# Nanobody swaps against a DSP-PTPase phosphatase

The target is a DSP-PTPase phosphatase fused to NAD+ kinase domain-containing protein, from Pseudomonadota.

Target sequence, possibly a single domain: MSKTETHSLLNFFAPTELIGTSGQPSPAQLEDVARSGYTTVVNLAMHDSNPAVAEEGHLVSGLGMDYIHLPIPFNAPETKHLRRFCQIMDVLAEDKVLVHCAVNARVSAFIYKYLTLRRGYSDDAATSPLLAEWRSQIEGGQYSQWQVILDAPEEALE

Starting nanobody, numbered sequentially along the chain: QVQLQESGGGLVQPGGSLRLSCAASGFTSDDGFMYWVRQAPEKGLEWVSTILLRSNSAYYKDSVKGRFTVSRDNAKNTLYLQMNSLKPEDAAQYYCARTTDSNSGPEYRGQGTQVTVSS

In silico complex, binder last:
């Protein structure tokens, strides 16, 4: 029962047993996340994203989880954001972590790079359904600022 | 000006089928995505499925895969959710929703349509 509650999050995708990804959980959904055994929430959205939860860190901490906010501007992602994200995820490698943004677009790209560059996953295993779709938009010139992230080499993470 | 109107809900026995419709107006772009969410009494919103508007590719929460299908009629500007093999746990108020761009932006959601599954 508790595993199915996390599958109710917007655009949910779990590439590993310890990593869940989604769009923005509601306050009630954050309670479900805690009940599902997640110990850490990593938020990549800006504080003023749509949707967003006011005082999300307060809510997450009140539920007994760690909260990490690493805001990534959708229009200006940089390799330094990816490097920090990967360092954080390395520290959390033994924890059950929910990584979210507004709709799982930013997270899909960042998780793909983390899994392929740091965890040895194949392209297919690291690619969520959402990433598979909007990646073609990026390669076609829409959202081209995200090509910098997708093309980031392993040495950019050092 | 942007409006979403759900319809097609009703009472059905377990194992039955329903087709929900979401009539959309005020949208002229094929950017972004639309999705179905549902809410059972005294429960939070639950994501059901998403359709990416540029490619018409869809994906689904695990518990509805193989039973539910999202489709679109561009001429009528209408999104459909075909629900087969309905179970009591599928009973809920169903809403369609849309963002105004591919990866962020305001959410628009209709008033919902009720699906009841009982023997």
């Amino acid at each position: 029962m508790s595993k199915t509650e996390t599958h109710s999050l917007l655009n949910f995708f779990a590439p590993t047993e310890l990593i869940g990804t989604s769009g923005q959980p509601s306050p009630a959904q954050l309670e479900d996340v805690a009940r599902s055994g997640y110990t850490t929430v990593v938020n990549l959205a800006m504080h003023d994203s749509n949707p967003a939860v006011a005082e999300e860190g307060h809510l997450v901490s009140g539920l007994g989880m760690d909260y990490i906010h690493l805001p990534i501007p959708f229009n200006a992602p940089e390799t330094k954001h990816l490097r920090r994200f990967c360092q954080i995820m390395d520290v959390l490698a033994e924890d059950k972590v929910l990584v979210h943004c507004a709709v799982n677009a930013r997270v899909s790209a960042f998780i793909y790079k983390y899994l392929t560059l740091r965890r040895g996953y194949s392209d297919d295993a690291a690619t969520s359904p959402l990433l598979a779709e909007w990646r073609s938009q990026i390669e076609g010139g829409q959202y081209s600022q995200w090509q910098v992230i997708l093309d980031a080499p392993e040495e950019a993470l050092e | 000006q942007v409006q979403l109107q759900e319809s097609g809900g009703g009472l059905v026995q377990p194992g039955g089928s329903l087709r929900l419709s979401c009539a959309a107006s005020g949208f002229t772009s094929d950017d972004g995505f639309m999705y179905w969410v549902r809410q059972a009494p005294e429960k939070g919103l639950e994501w059901v499925s998403t359709i990416l508007l540029r490619s018409n590719s869809a994906y689904y929460k695990d518990s509805v895969k193989g039973r539910f299908t999202v489709s679109r009629d561009n001429a009528k500007n209408t999104l459909y959710l075909q629900m087969n093999s309905l179970k009591p746990e599928d009973a809920a108020q169903y809403y369609c929703a849309r963002t105004t761009d591919s990866n962020s932006g305001p959410e628009y959601r209709g008033q919902g349509t009720q699906v009841t599954v009982s023997s």

Every structure and every change in binding here comes from computation, not measurement.

## Round 1: Y35H+E107D

With Y35H+E107D, predicted binding goes down sharply. In the parent sequence, binder Y35 in CDR1 rests against target L10, while binder E107 in CDR3 only grazes target N50. The variant cannot be placed reliably on the target. A smaller, more polar histidine may cover leucine poorly, but the two swaps share any blame.

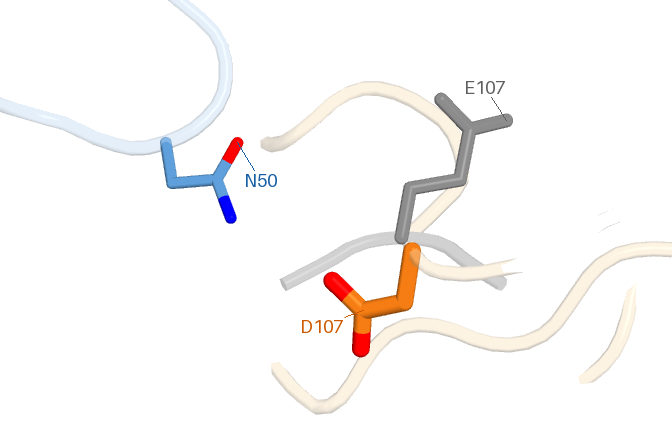
E107D near target N50, overlaid on the parent's pose, with the old side chain gray, the new one orange and the target blue. Dashes in these pictures mark polar contacts in a single prediction; some don't hold up in repeat predictions, and the text doesn't count them.

## Round 2: G105D

Judged against the parent sequence, the G105D variant's modelled hold is neither firmer nor looser. Glycine and aspartate alike just brush target N50 from CDR3. Elsewhere, binder F33 picks up target L130 and binder T50 settles against target N11, while binder N103 leaves target F74. These shifts may cancel out, and the swap is not kept.

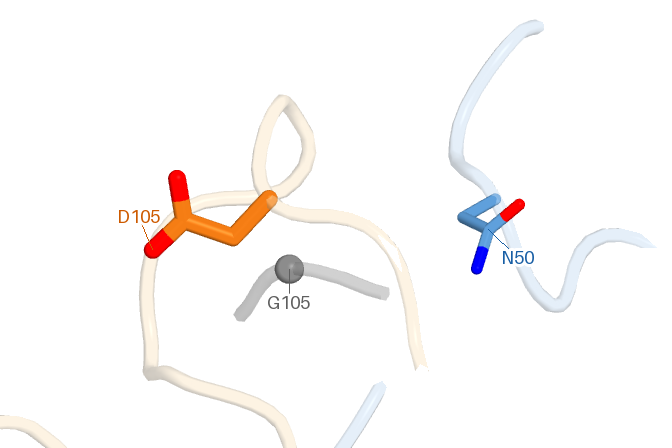
G105D beside target N50.

## Round 3: L52R+N103F

After L52R+N103F, the binder is predicted to bind far more loosely. Binder L52 in CDR2 originally lies against target L130 and E133, and binder N103 in CDR3 against target F74. Arginine near glutamate and one aromatic ring near another both sound attractive, yet no dependable complex emerges to show which swap hurts.

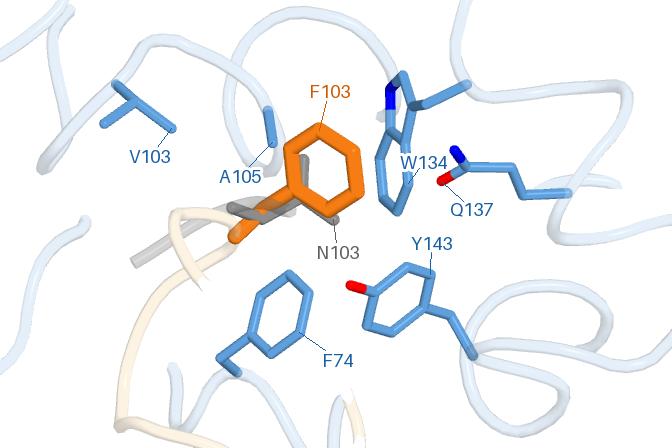
N103F among target F74, V103, A105, W134, Q137 and Y143.

## Round 4: T50R

With T50R, computed binding drops steeply. Binder T50 in CDR2 hydrogen-bonds to target N11, which binder W47 and Y59 also touch. The variant has no trustworthy placement, but a long, charged arginine probably fits badly in a spot that a compact threonine shares with aromatic neighbours.

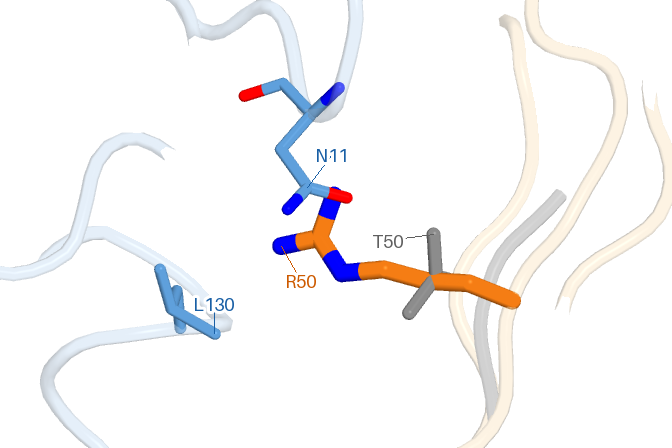
T50R overlaid on the parent's pose, with target N11 and L130.

## Round 5: R54Q+S55M

Against the parent sequence, the R54Q+S55M variant's predicted grip is much looser. In the parent's CDR2, R54 leans on target Q137 and hydrogen-bonds to target Q142, while binder S55 hydrogen-bonds to target E133. Methionine lacks serine's hydroxyl, and glutamine lacks arginine's reach and charge. Either could matter, though the new contacts are uncertain.

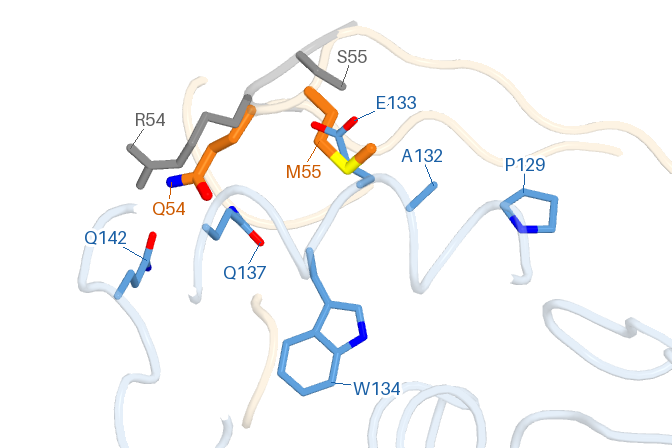
R54Q+S55M overlaid on the parent's pose, near target residues including E133, Q137 and Q142.

## Round 6: L52N

After L52N, the binder is expected to bind far more weakly. The parent's leucine sits against target L130 and E133, whereas the variant finds no convincing fit. Asparagine is similar in size but polar, which suggests that this stretch of target helix favors a nonpolar partner. That may also bear on the earlier pair containing L52R.

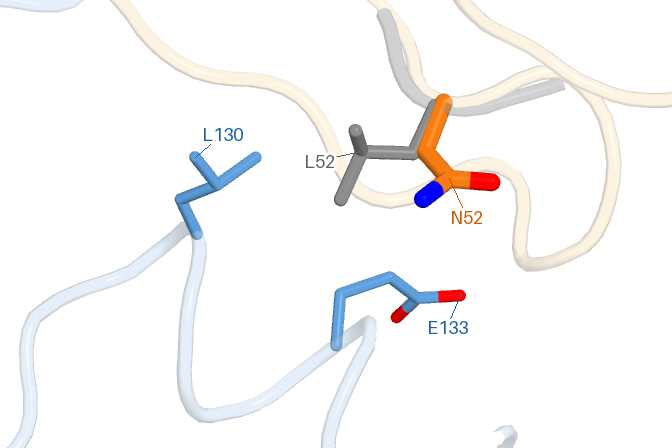
L52N overlaid on the parent's pose, beside target L130 and E133.

## Round 7: S57D

With S57D, predicted binding goes down. Binder S57 in CDR2 only skims target E133, and the variant's position is unresolved. Repulsion between two acids is a plausible cause, since charges act on each other without close packing.

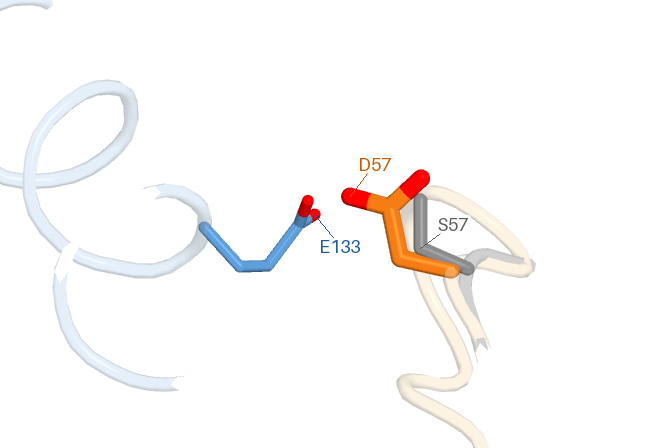
S57D overlaid on the parent's pose, next to target E133.

## Round 8: R54E+S57Y

Compared with the parent sequence, the R54E+S57Y variant has a looser computed hold. Binder R54, the partner of target Q137 and Q142, reverses its charge, and the small serine near target E133 becomes a bulky ring. Repulsion or crowding could be responsible, but there is no reliable structure to tell them apart.

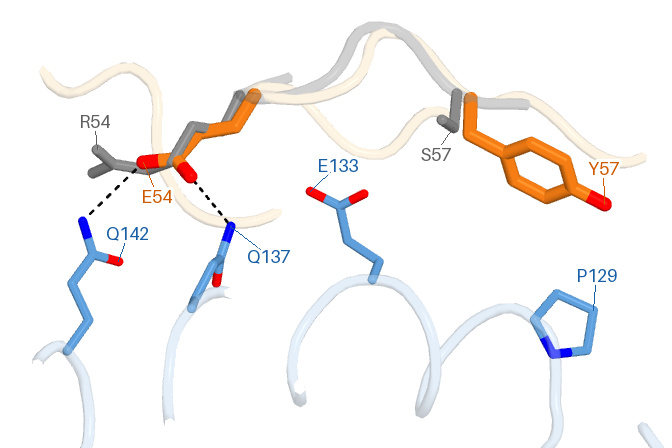
R54E+S57Y with target P129, E133, Q137 and Q142.

## Round 9: F33D+Y59N

After F33D+Y59N, the binder is predicted to attach much more loosely. Binder F33 in CDR1 originally covers target V103, and binder Y59 in CDR2 hydrogen-bonds to target N11 while resting on target P129. The variant has no clear docking position. Losing aromatic surface probably hurts, although neither swap is tested alone. The starting design remains the parent sequence.

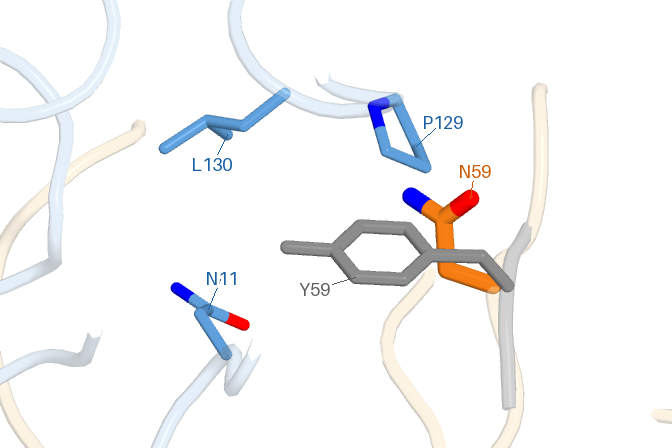
Y59N overlaid on the parent's pose, with target N11, P129 and L130.

## Round 10: N103D+E107H

With N103D+E107H, predicted binding goes up. Binder D103 keeps asparagine's contact with target F74 and adds a salt bridge to target R106. Binder H107 lightly touches target L10, P51 and V103, as well as the N50 that glutamate grazed. Binder R54 loses its hydrogen bond to target Q142.

The new charge pair is an appealing explanation, as aspartate adds charge with little change in shape, but the swaps arrive together. Both enter the parent sequence.

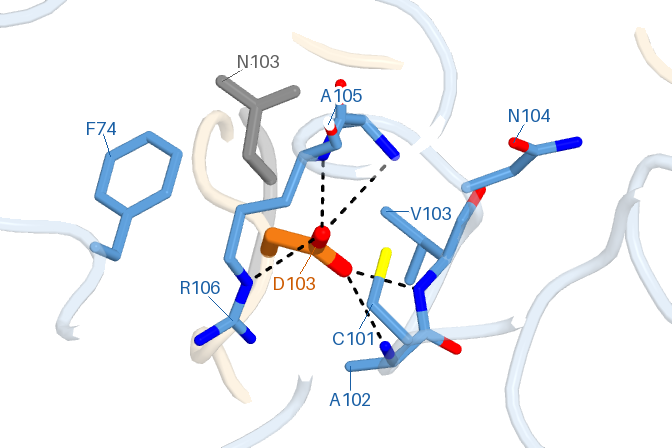
N103D with target residues including F74, V103 and R106.

## Round 11: L53R+R54H

Judged against the new parent sequence, the L53R+R54H variant's modelled hold is about the same. Binder L53 hardly reaches target E133, whereas its replacement hydrogen-bonds to target Y143. Binder H54 makes no lasting contact, giving up arginine's links to target E133 and Q137.

Elsewhere, CDR3 gains contacts with target M46, N50 and F74, but binder D31 loses its hydrogen bond to target Q142 and binder L52 leaves target L130. The trade looks even, and neither swap is kept.

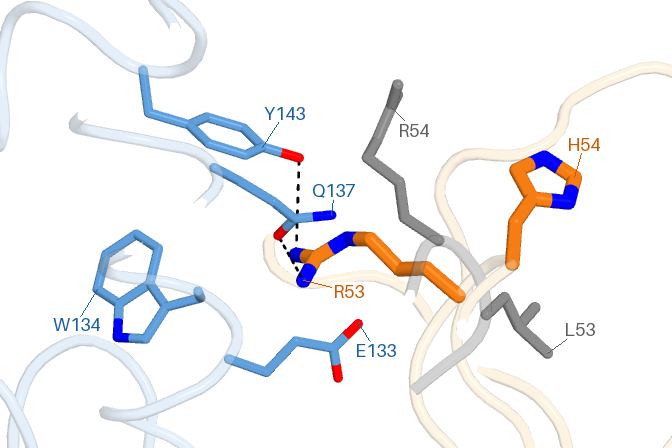
L53R+R54H near target E133, W134, Q137 and Y143, with the old binder overlaid on the new pose.

## Round 12: G105D

After G105D, the binder is expected to bind tighter. Glycine's faint touch on target N50 becomes a backbone hydrogen bond. Binder D103 gains a hydrogen bond to target S49, and binder D101 now meets target A105 and W134.

The same swap makes no predicted difference in round 2, before binder D103 and H107 are present. Its value thus seems to depend on its neighbours, perhaps through the shape of CDR3. It joins the parent sequence.

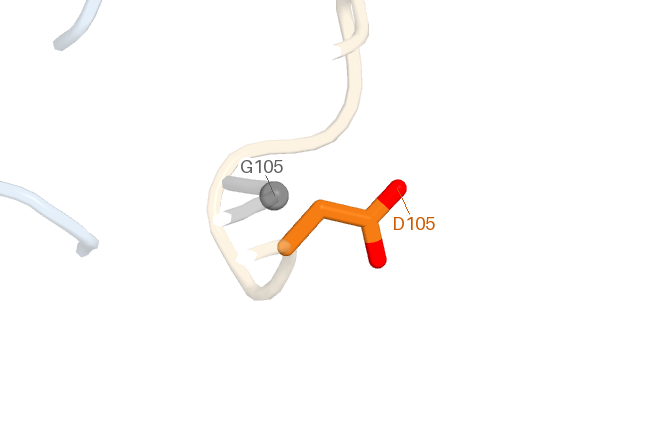
G105D, with no target residue near enough to be drawn.

## Round 13: L52F+R54K

With L52F+R54K, computed binding stays put. Binder F52 reaches target L130 as well as E133, leucine's partner in this parent. Binder K54 only brushes target Q137, where arginine sat closely and also made a backbone hydrogen bond to target E133. Binder E46, S55 and D62 lose hydrogen bonds too. Extra packing may offset these polar losses, and the parent sequence stands.

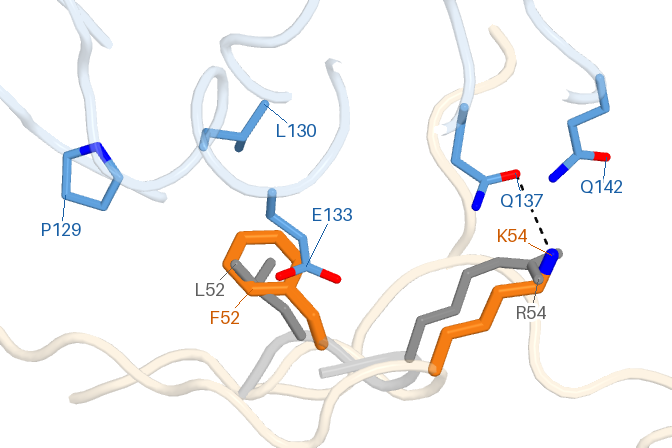
L52F+R54K with target P129, L130, E133, Q137 and Q142.

## Round 14: S104Y

Next to the parent sequence, the S104Y variant's predicted hold is far looser. Binder S104 in CDR3 has no stable partner, while tyrosine nestles among target F74, A105, W134 and Y143 and hydrogen-bonds to target Q137. Meanwhile, binder D101 loses target W134 and Y143, and binder S102 loses target F74.

The ring may displace its own loop neighbours, though the contacts alone do not explain so large a drop. Serine stays.

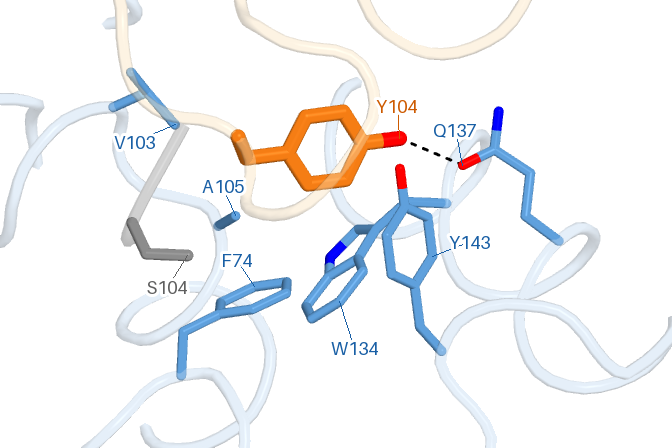
S104Y among target residues including F74, W134 and Y143, with the old binder overlaid on the new pose.

## Round 15: F33R+L52N

After F33R+L52N, the binder is modelled as binding much more loosely. The parent's F33 touches target V103 and its L52 touches target E133, but the variant settles into no credible arrangement. L52N is already damaging alone in round 6, so this says little about arginine at binder position 33. Neither swap carries forward.

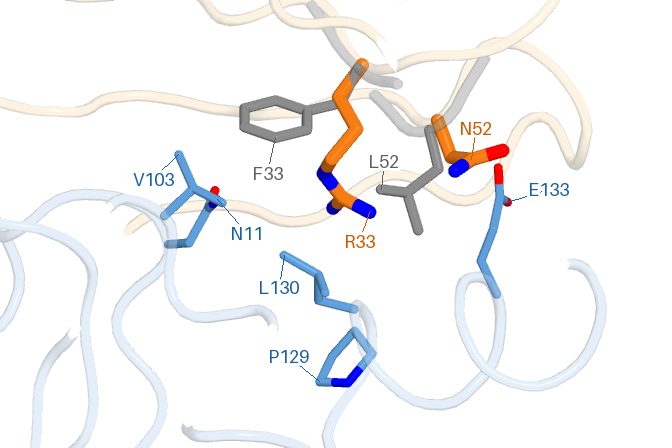
F33R+L52N overlaid on the parent's pose, with target N11, V103, P129, L130 and E133.

## Round 16: D101Y

With D101Y, predicted binding rises sharply. Binder Y101 in CDR3 keeps aspartate's contacts with target A105, W134 and Y143 and extends to target L130. Binder D31, L52 and K61 also gain packing against target Y143, P129 and S8, respectively.

This largely nonpolar patch probably suits a ring better than a carboxylate, which is costly to take out of water. Tyrosine at binder position 104 reaches much the same patch with the opposite result, so where the ring is anchored appears to matter. D101Y enters the parent sequence.

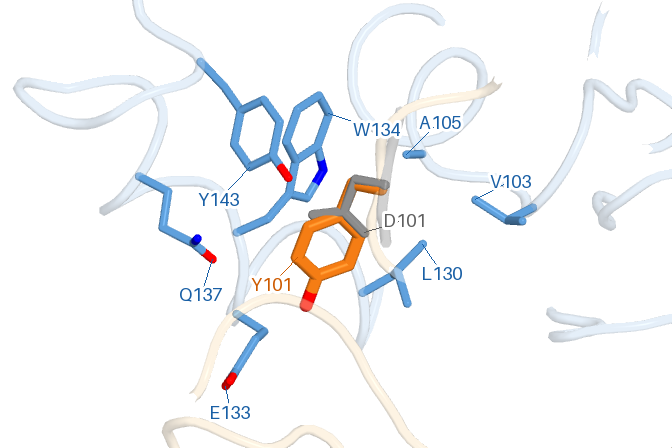
D101Y among target residues including A105, L130, W134 and Y143.

## Round 17: L52F

Judged against the parent sequence, the L52F variant's computed hold is essentially unchanged. Phenylalanine keeps leucine's contacts with target P129 and E133 and adds target L130, while binder Y59 gains a hydrogen bond to the backbone of target N11. In exchange, binder F33 leaves target N11 and binder R54 leaves target E133. Either nonpolar side chain seems acceptable, and leucine stays.

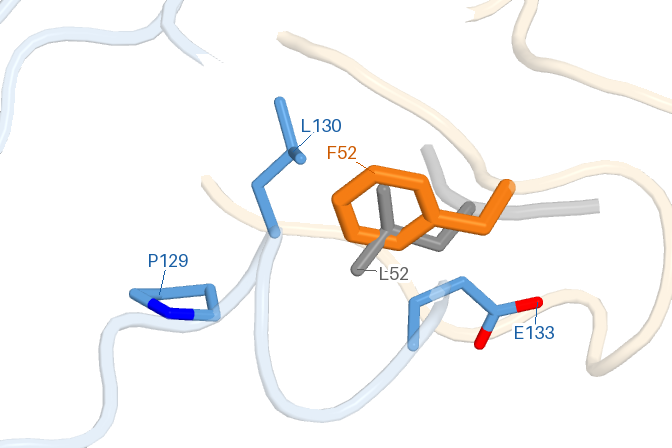
L52F beside target P129, L130 and E133.

## The final design

The best design in the series carries D101Y+N103D+G105D+E107H, all in CDR3. It is predicted to bind far better than the start, through a confidently modelled interface.

Final sequence: QVQLQESGGGLVQPGGSLRLSCAASGFTSDDGFMYWVRQAPEKGLEWVSTILLRSNSAYYKDSVKGRFTVSRDNAKNTLYLQMNSLKPEDAAQYYCARTTYSDSDPHYRGQGTQVTVSS

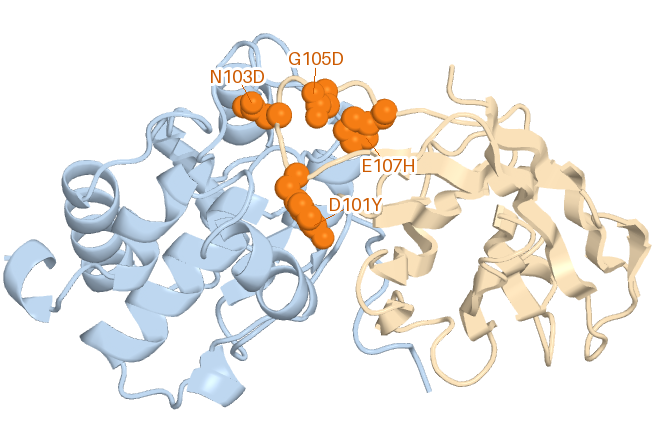
The whole final complex, with the target pale blue, the binder pale orange and side chains that differ from the start as orange spheres.

## What this target wants from a binder

The predictions favor a CDR3 with tyrosine at position 101, against target A105, L130, W134 and Y143. They also favor aspartate at binder 103, facing target R106, together with histidine at binder 107 beside target N50 and P51. With that pair present, aspartate at binder 105 helps, making a backbone hydrogen bond to target N50.

Elsewhere, they favor keeping what is there. Binder 52 suits a nonpolar leucine or phenylalanine against the helix carrying target E133, and binder 50 suits a compact hydrogen-bonding partner for target N11. Binder F33, Y35 and Y59 give aromatic cover to target V103, L10 and P129, and binder R54 and S55 make polar contacts with target E133, though the evidence for these comes only from paired swaps. The binder's framework W47 lies along target S8 to F12 but is never varied.

The predictions argue against arginine at binder 50, asparagine at 52, aspartate at 57 and tyrosine at 104, where a ring gains contacts of its own while its neighbours lose theirs.